The target is an SCP2 domain-containing protein from Streptomyces, possibly just one domain of it. Its site is mostly helical, with leucine and isoleucine side chains lying among charged residues, many of them arginines.

Target sequence: MVTTSGTASFPDESWIGRWIEHVWKDPELCHTGRFSNFLIELVVSDGREIKLTYRAGTLALGDSEESDGETLTLCADLHTWTELFHGPPQPLRHDLLALLKHSQGIELRKGRLTLIRNLRVITRLVELGKNVEIH

Starting minibinder, 87 residues: MSREEELEEFEERILELIRSEEEVDIEEVERLLREEYRRYRDLLDREFGPRPEENFEFALDLLEDESDPDVLTEYVRAIIRIFFYPQ

The two are predicted to dock like this:
Amino acid sequence: MVTTSGTASFPDESWIGRWIEHVWKDPELCHTGRFSNFLIELVVSDGREIKLTYRAGTLALGDSEESDGETLTLCADLHTWTELFHGPPQPLRHDLLALLKHSQGIELRKGRLTLIRNLRVITRLVELGKNVEIH
Amino acid sequence: MSREEELEEFEERILELIRSEEEVDIEEVERLLREEYRRYRDLLDREFGPRPEENFEFALDLLEDESDPDVLTEYVRAIIRIFFYPQ
């Protein structure tokens, strides 16, 4: 079955590619993240995994050996990821940190220290993902 | 004394609490962090704009499940760096 190209969304590779472009173009993140280097794994409970490497203002699809153990692993069902990136926002579920506290939200499976150390970068990454339009 | 020197003294005071015997008083660590954040918040808001309070409280919540003094030291240092220094 071939789906139409009109609704590329998380976790479609074309959507991720546009997210990567938004990251490159954001001057705030380029400054704030200039010393950050970490792997972020977005796990969907149906088994899909999206691995992205953040390095000094650049987000790239895939693993990097250069992360030096800085790994953040976040797990949720597809509905929760869709709500986070594509909305509409709901009370107490409106951003990454709210969902991390929510009983039916996002599970921080790995990387508490990575999250704290890079908190501004990670929250900005997610917010930029919200700005990627679904086509 | 400069603001940076005051923060270094504050950090050392909290790290000494964490290094004191094996039962770290997490509530006292959190109280001190909140107290210092309130003192700083007005200065930081004037220089860099308001910061989301829920981000700070989220970071404090992460301390509550940790008992290893070395890991707590790393968490507290990260919190101070992120929330108490200009970015």

Every structure and outcome here is a computed prediction, not a laboratory measurement. Each candidate mutates the best binder so far, called the parent.

## Candidate 1

Q: What does histidine in place of Glu74, on helix 4, do?

A: It is expected to hurt. Glu74 forms a salt bridge with target Arg117, which a mostly neutral histidine probably cannot replace. The mutant cannot be placed reliably on the target, and the parent stays.

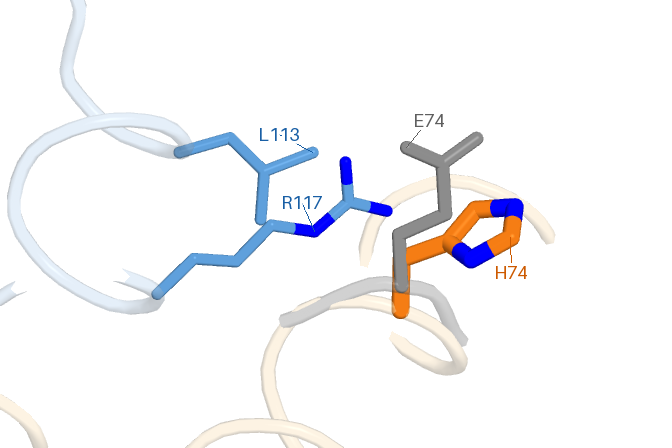
Histidine (orange) in place of Glu74 (gray), with target Leu113 and Arg117 (blue). The close-ups each come from a single predicted structure, whose polar contacts are dashed; the description keeps to bonds found in a majority of the models.

## Candidate 2

Q: And methionine in place of Ile79, on the same helix?

A: Predicted binding is about the same, so isoleucine stays. Either side chain only grazes target Ile116.

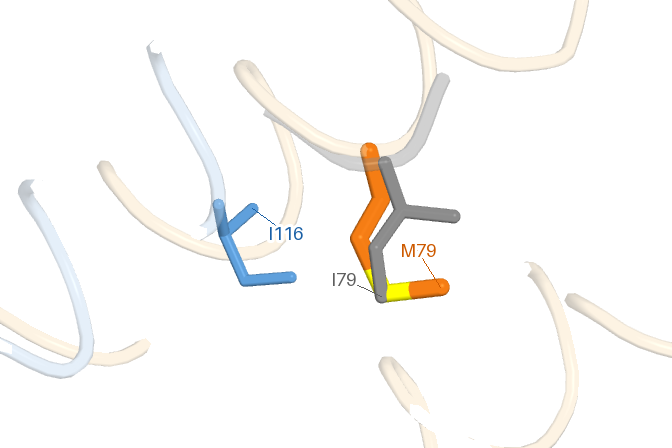
Methionine in place of Ile79, with target Ile116.

## Candidate 3

Q: What about arginine in place of Ala78, on helix 4, with alanine in place of the terminal Gln87?

A: The pair is computed to be unfavorable and is dropped. In the parent, Ala78 rests against target Ile116 and Gln87 against target Arg120. The mutant's placement is uncertain, and neither mutation can be blamed alone.

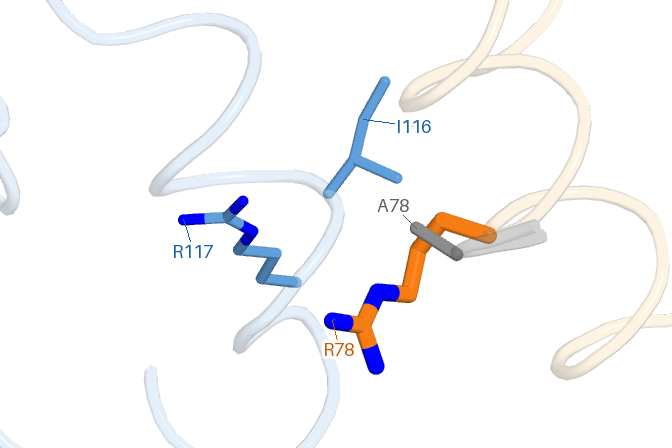
Arginine in place of Ala78, with target Ile116 and Arg117.

## Candidate 4

Q: How does tryptophan in place of Asp65, on helix 3, fare with glutamine in place of Tyr75, on helix 4?

A: Predicted binding is weaker, and the parent stays. Asp65 only brushes target Arg112, whereas Tyr75 covers target Arg112, Leu113 and Ile116. Losing that ring may be the cost, but the mutations come together and yield no dependable structure.

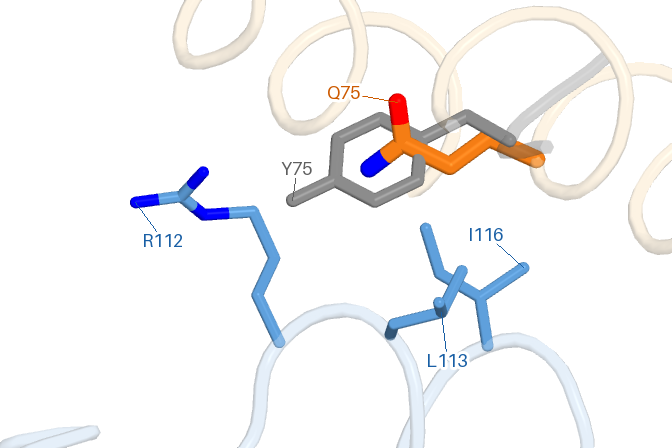
Glutamine in place of Tyr75, with target Arg112, Leu113 and Ile116.

## Candidate 5

Q: What follows from alanine in place of Glu47, on helix 2?

A: Predicted binding is much stronger, and this becomes the parent. Glu47 has no lasting target contact, and alanine only skims target Glu28 and Arg120. Nearby, however, binder Phe48 now meets target Leu119 and Arg120, and binder Arg51 hydrogen-bonds to target His94. Removing a negative charge near Glu28 may let this region settle closer.

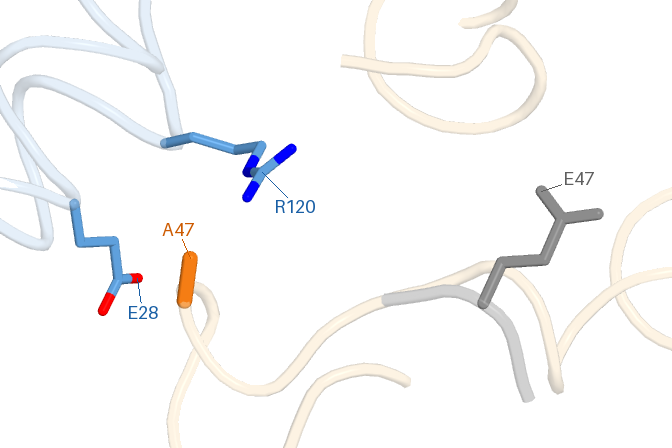
Alanine in place of Glu47, with target Glu28 and Arg120 and the old binder laid onto the new pose.

## Candidate 6

Q: What happens with tyrosine in place of Ala78?

A: It is expected to hurt badly, so alanine stays. The small methyl group sits against target Ile116 and Arg117. A ring probably cannot fit there, though no reliable complex emerges to show it.

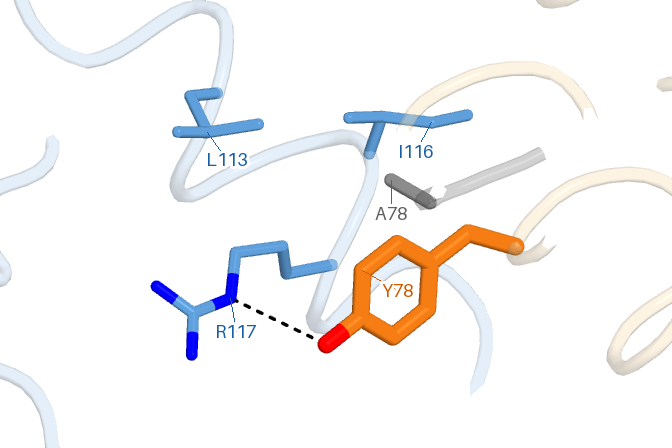
Tyrosine in place of Ala78, with target Leu113, Ile116 and Arg117.

## Candidate 7

Q: What of tryptophan in place of Arg51, in a loop, plus leucine in place of Ala59, on helix 3?

A: Together they are computed to be unfavorable, and neither is kept. Tryptophan trades the hydrogen bond to target His94 for contact with target Leu119. Leucine presses on target Ile116 and Leu119, where alanine hardly reaches Ile116. Binder Phe48 loses Leu119, so the new packing may partly just displace the old.

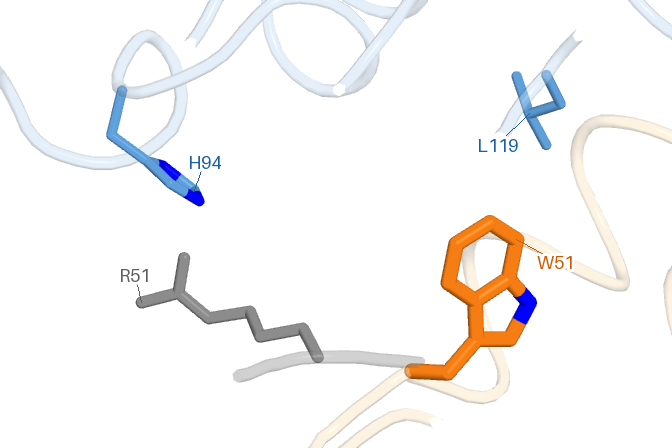
Tryptophan in place of Arg51, with target His94 and Leu119.

## Candidate 8

Q: How about isoleucine in place of Ala78?

A: Predicted binding weakens, and alanine remains. Isoleucine touches the same target residues, Ile116 and Arg117, while binder Ile79 gains Ile116 and binder Phe48 loses target Leu119. The extra bulk may shift how the binder sits.

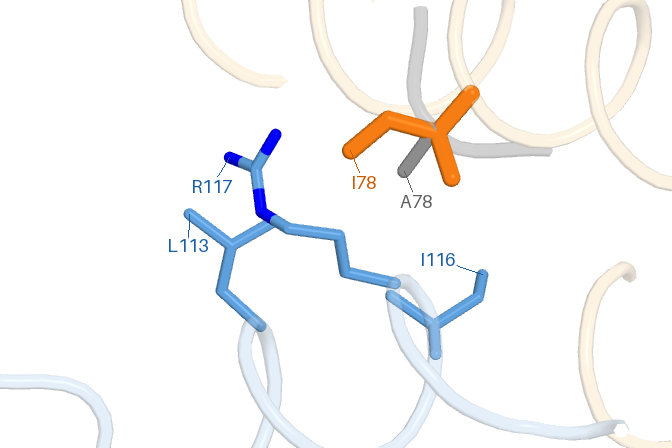
Isoleucine in place of Ala78, with target Leu113, Ile116 and Arg117.

## Candidate 9

Q: What does valine in place of Ala47 do?

A: It is computed to be neutral and is not kept. Valine makes fuller contact with target Arg120 to no benefit, suggesting that the earlier gain comes from removing glutamate.

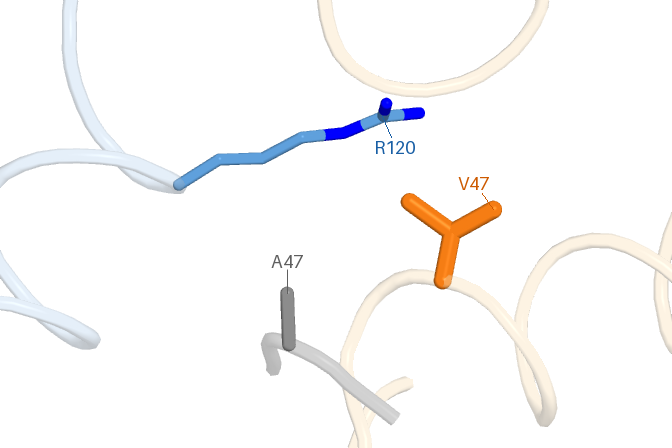
Valine in place of Ala47, with target Arg120 and the old binder laid onto the new pose.

## Candidate 10

Q: And glutamate in place of Ile82, on helix 4?

A: This is expected to help, and it joins the parent. Isoleucine simply leans on target Arg120, while glutamate touches target Leu119 as well and hydrogen-bonds to the Arg120 backbone. That bond may outweigh the losses elsewhere: binder Phe48 leaves both those residues, and binder Arg51 loses its bond to target His94.

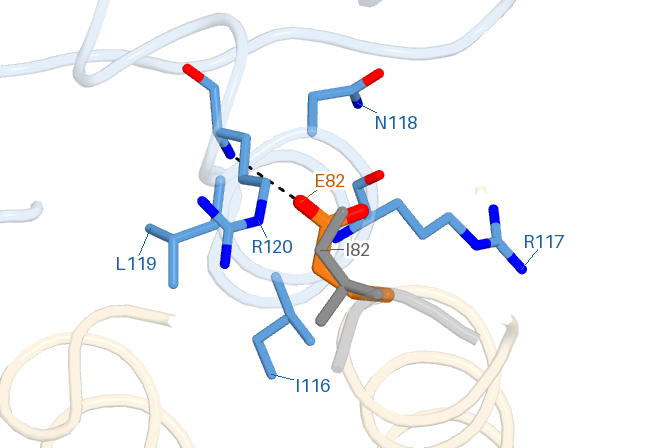
Glutamate in place of Ile82, with target Ile116 through Arg120.

## Candidate 11

Q: What comes of phenylalanine in place of Tyr75?

A: Predicted binding hardly changes, so tyrosine stays. The ring keeps target Arg112 and Leu113 but loses Ile116, while binder Phe48 and Arg51 gain contacts. The hydroxyl appears dispensable.

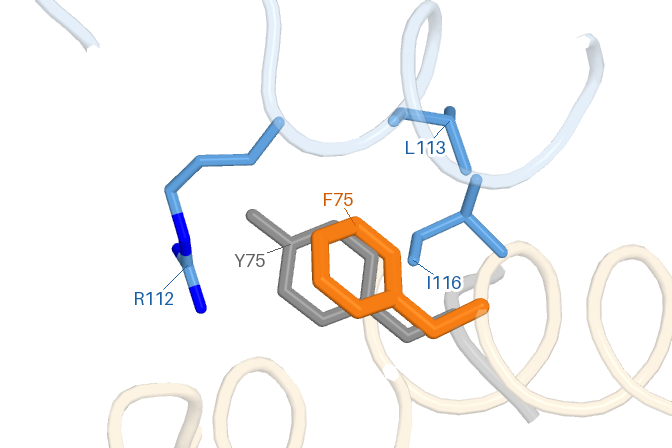
Phenylalanine in place of Tyr75, with target Arg112, Leu113 and Ile116.

## Candidate 12

Q: How does phenylalanine in place of Leu62, on helix 3, fare with threonine in place of Ala78?

A: The pair is computed to be highly unfavorable and is discarded. Both keep their old neighbors, with phenylalanine adding target Leu108 and Leu115 and threonine adding target Leu113. Yet binder Tyr75 loses target Ile116, and binder Glu82 loses its backbone hydrogen bond. Either larger side chain could be nudging helix 4 out of position.

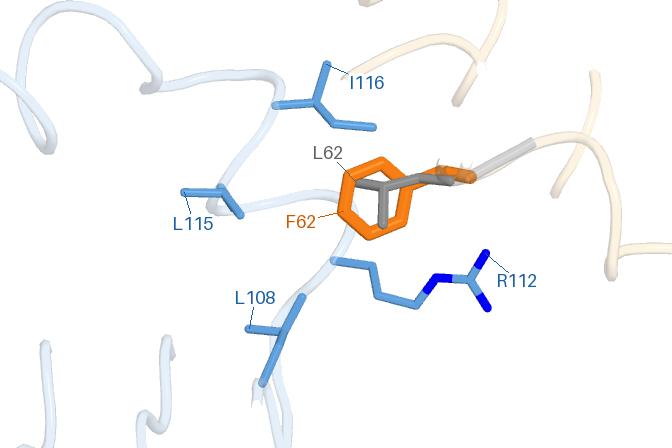
Phenylalanine in place of Leu62, with target Leu108, Arg112, Leu115 and Ile116.

## Candidate 13

Q: What about glutamate in place of Gln87?

A: It is expected to make little difference, and the parent stays. A faint contact with target Arg34 becomes a salt bridge, which may be worth little at a mobile chain end.

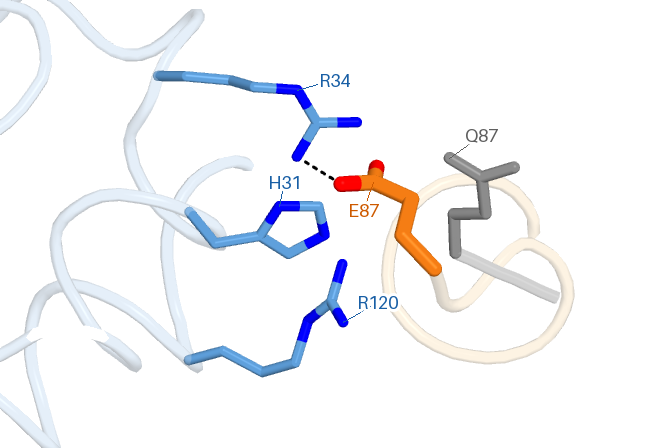
Glutamate in place of Gln87, with target His31, Arg34 and Arg120.

## Candidate 14

Q: What happens with isoleucine in place of Glu74?

A: Predicted binding is weaker, so glutamate remains. Isoleucine still meets target Leu113 but gives up the salt bridge to target Arg117. Together with the histidine result, this suggests that the negative charge matters.

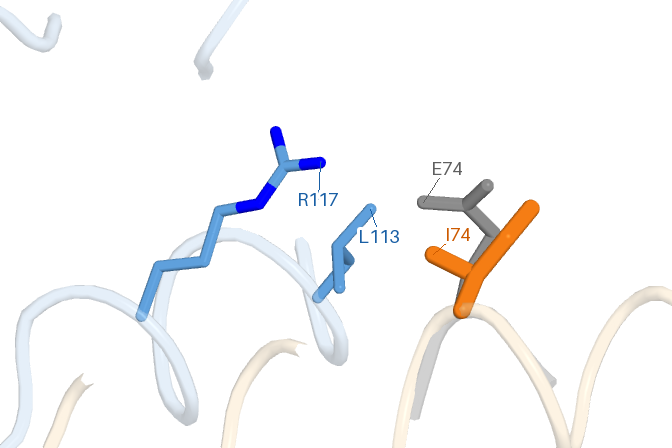
Isoleucine in place of Glu74, with target Leu113 and Arg117.

## Candidate 15

Q: What of histidine in place of Phe48, in a loop, plus arginine in place of Asn55, on helix 3?

A: They are computed to be highly favorable, and both enter the parent. Histidine lies against target Arg120, where Phe48 no longer holds a steady contact. Arginine keeps asparagine's contacts with target Leu97 and Leu119 and extends to Arg120 and Thr123, while binder Arg51 gains a salt bridge to target Asp95. Broader packing may outweigh the like charges of Arg55 and Arg120, but neither mutation can take the credit alone.

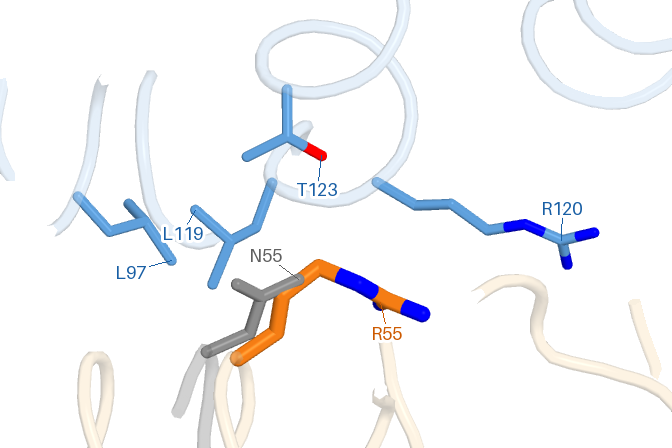
Arginine in place of Asn55, with target Leu97, Leu119, Arg120 and Thr123.

## Candidate 16

Q: What does arginine in place of Glu54, on helix 3, do?

A: It is expected to hurt, and glutamate stays. A like-charge pairing with target Asp95 becomes a salt bridge, and binder Asp61 gains another with target Lys101. These contacts do not explain the result.

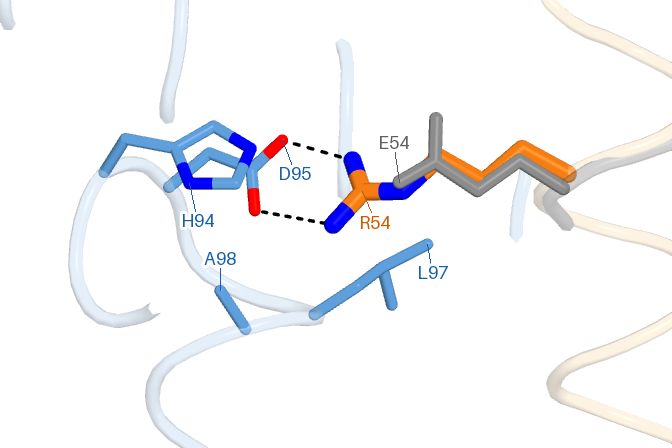
Arginine in place of Glu54, with target His94, Asp95, Leu97 and Ala98.

## Candidate 17

Q: And glutamate in place of Phe58, on helix 3, with arginine in place of Glu74?

A: Predicted binding is far weaker, and both are dropped. Phe58 nestles among target Leu97, Leu100, Lys101 and Leu115, a largely oily patch, while Glu74 pairs with target Arg117. Burying a charge and reversing another could each be costly, but the mutant's position is too uncertain to tell.

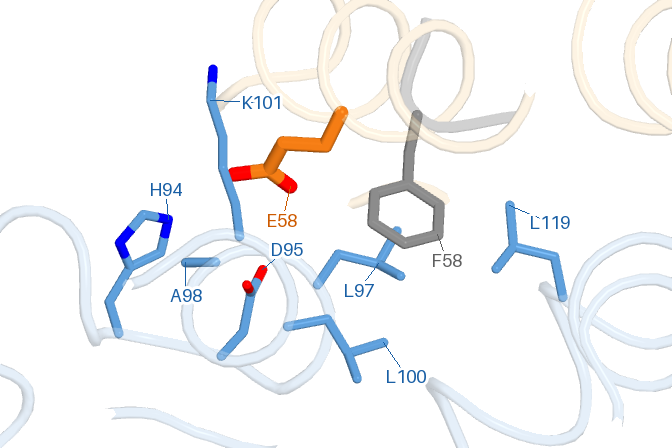
Glutamate in place of Phe58, with target residues including Leu97, Leu100 and Lys101.

## What the target wants

The best design is candidate 15, with predicted binding far stronger than the start. It carries Ala47, His48, Arg55 and Glu82.

Final sequence: MSREEELEEFEERILELIRSEEEVDIEEVERLLREEYRRYRDLLDRAHGPRPEERFEFALDLLEDESDPDVLTEYVRAIIREFFYPQ

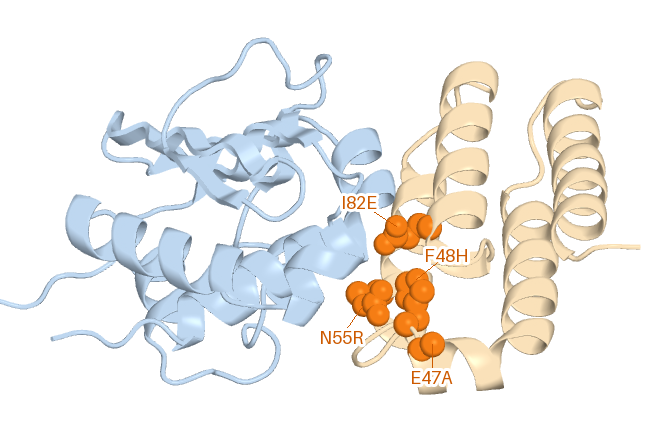
The final complex, with the target pale blue, the binder pale orange and the mutated side chains as orange spheres.

The predictions favor a nonpolar center, with binder Phe58 among the target's leucines and binder Leu62, Tyr75 and Ala78 around target Ile116. Either tyrosine or phenylalanine serves at position 75. Position 78 appears to need a small side chain, since every candidate enlarging it fares worse.

Around that center, they favor binder Glu74 for target Arg117, binder Glu82 for the backbone of target Arg120, and a small, uncharged residue at binder position 47. Binder His48 and Arg55 are favored as a pair against Arg120.

They disfavor crowding the center or removing the acid at position 74. Extra contacts alone are a poor guide, because even a new salt bridge can leave predicted binding unchanged or weaker.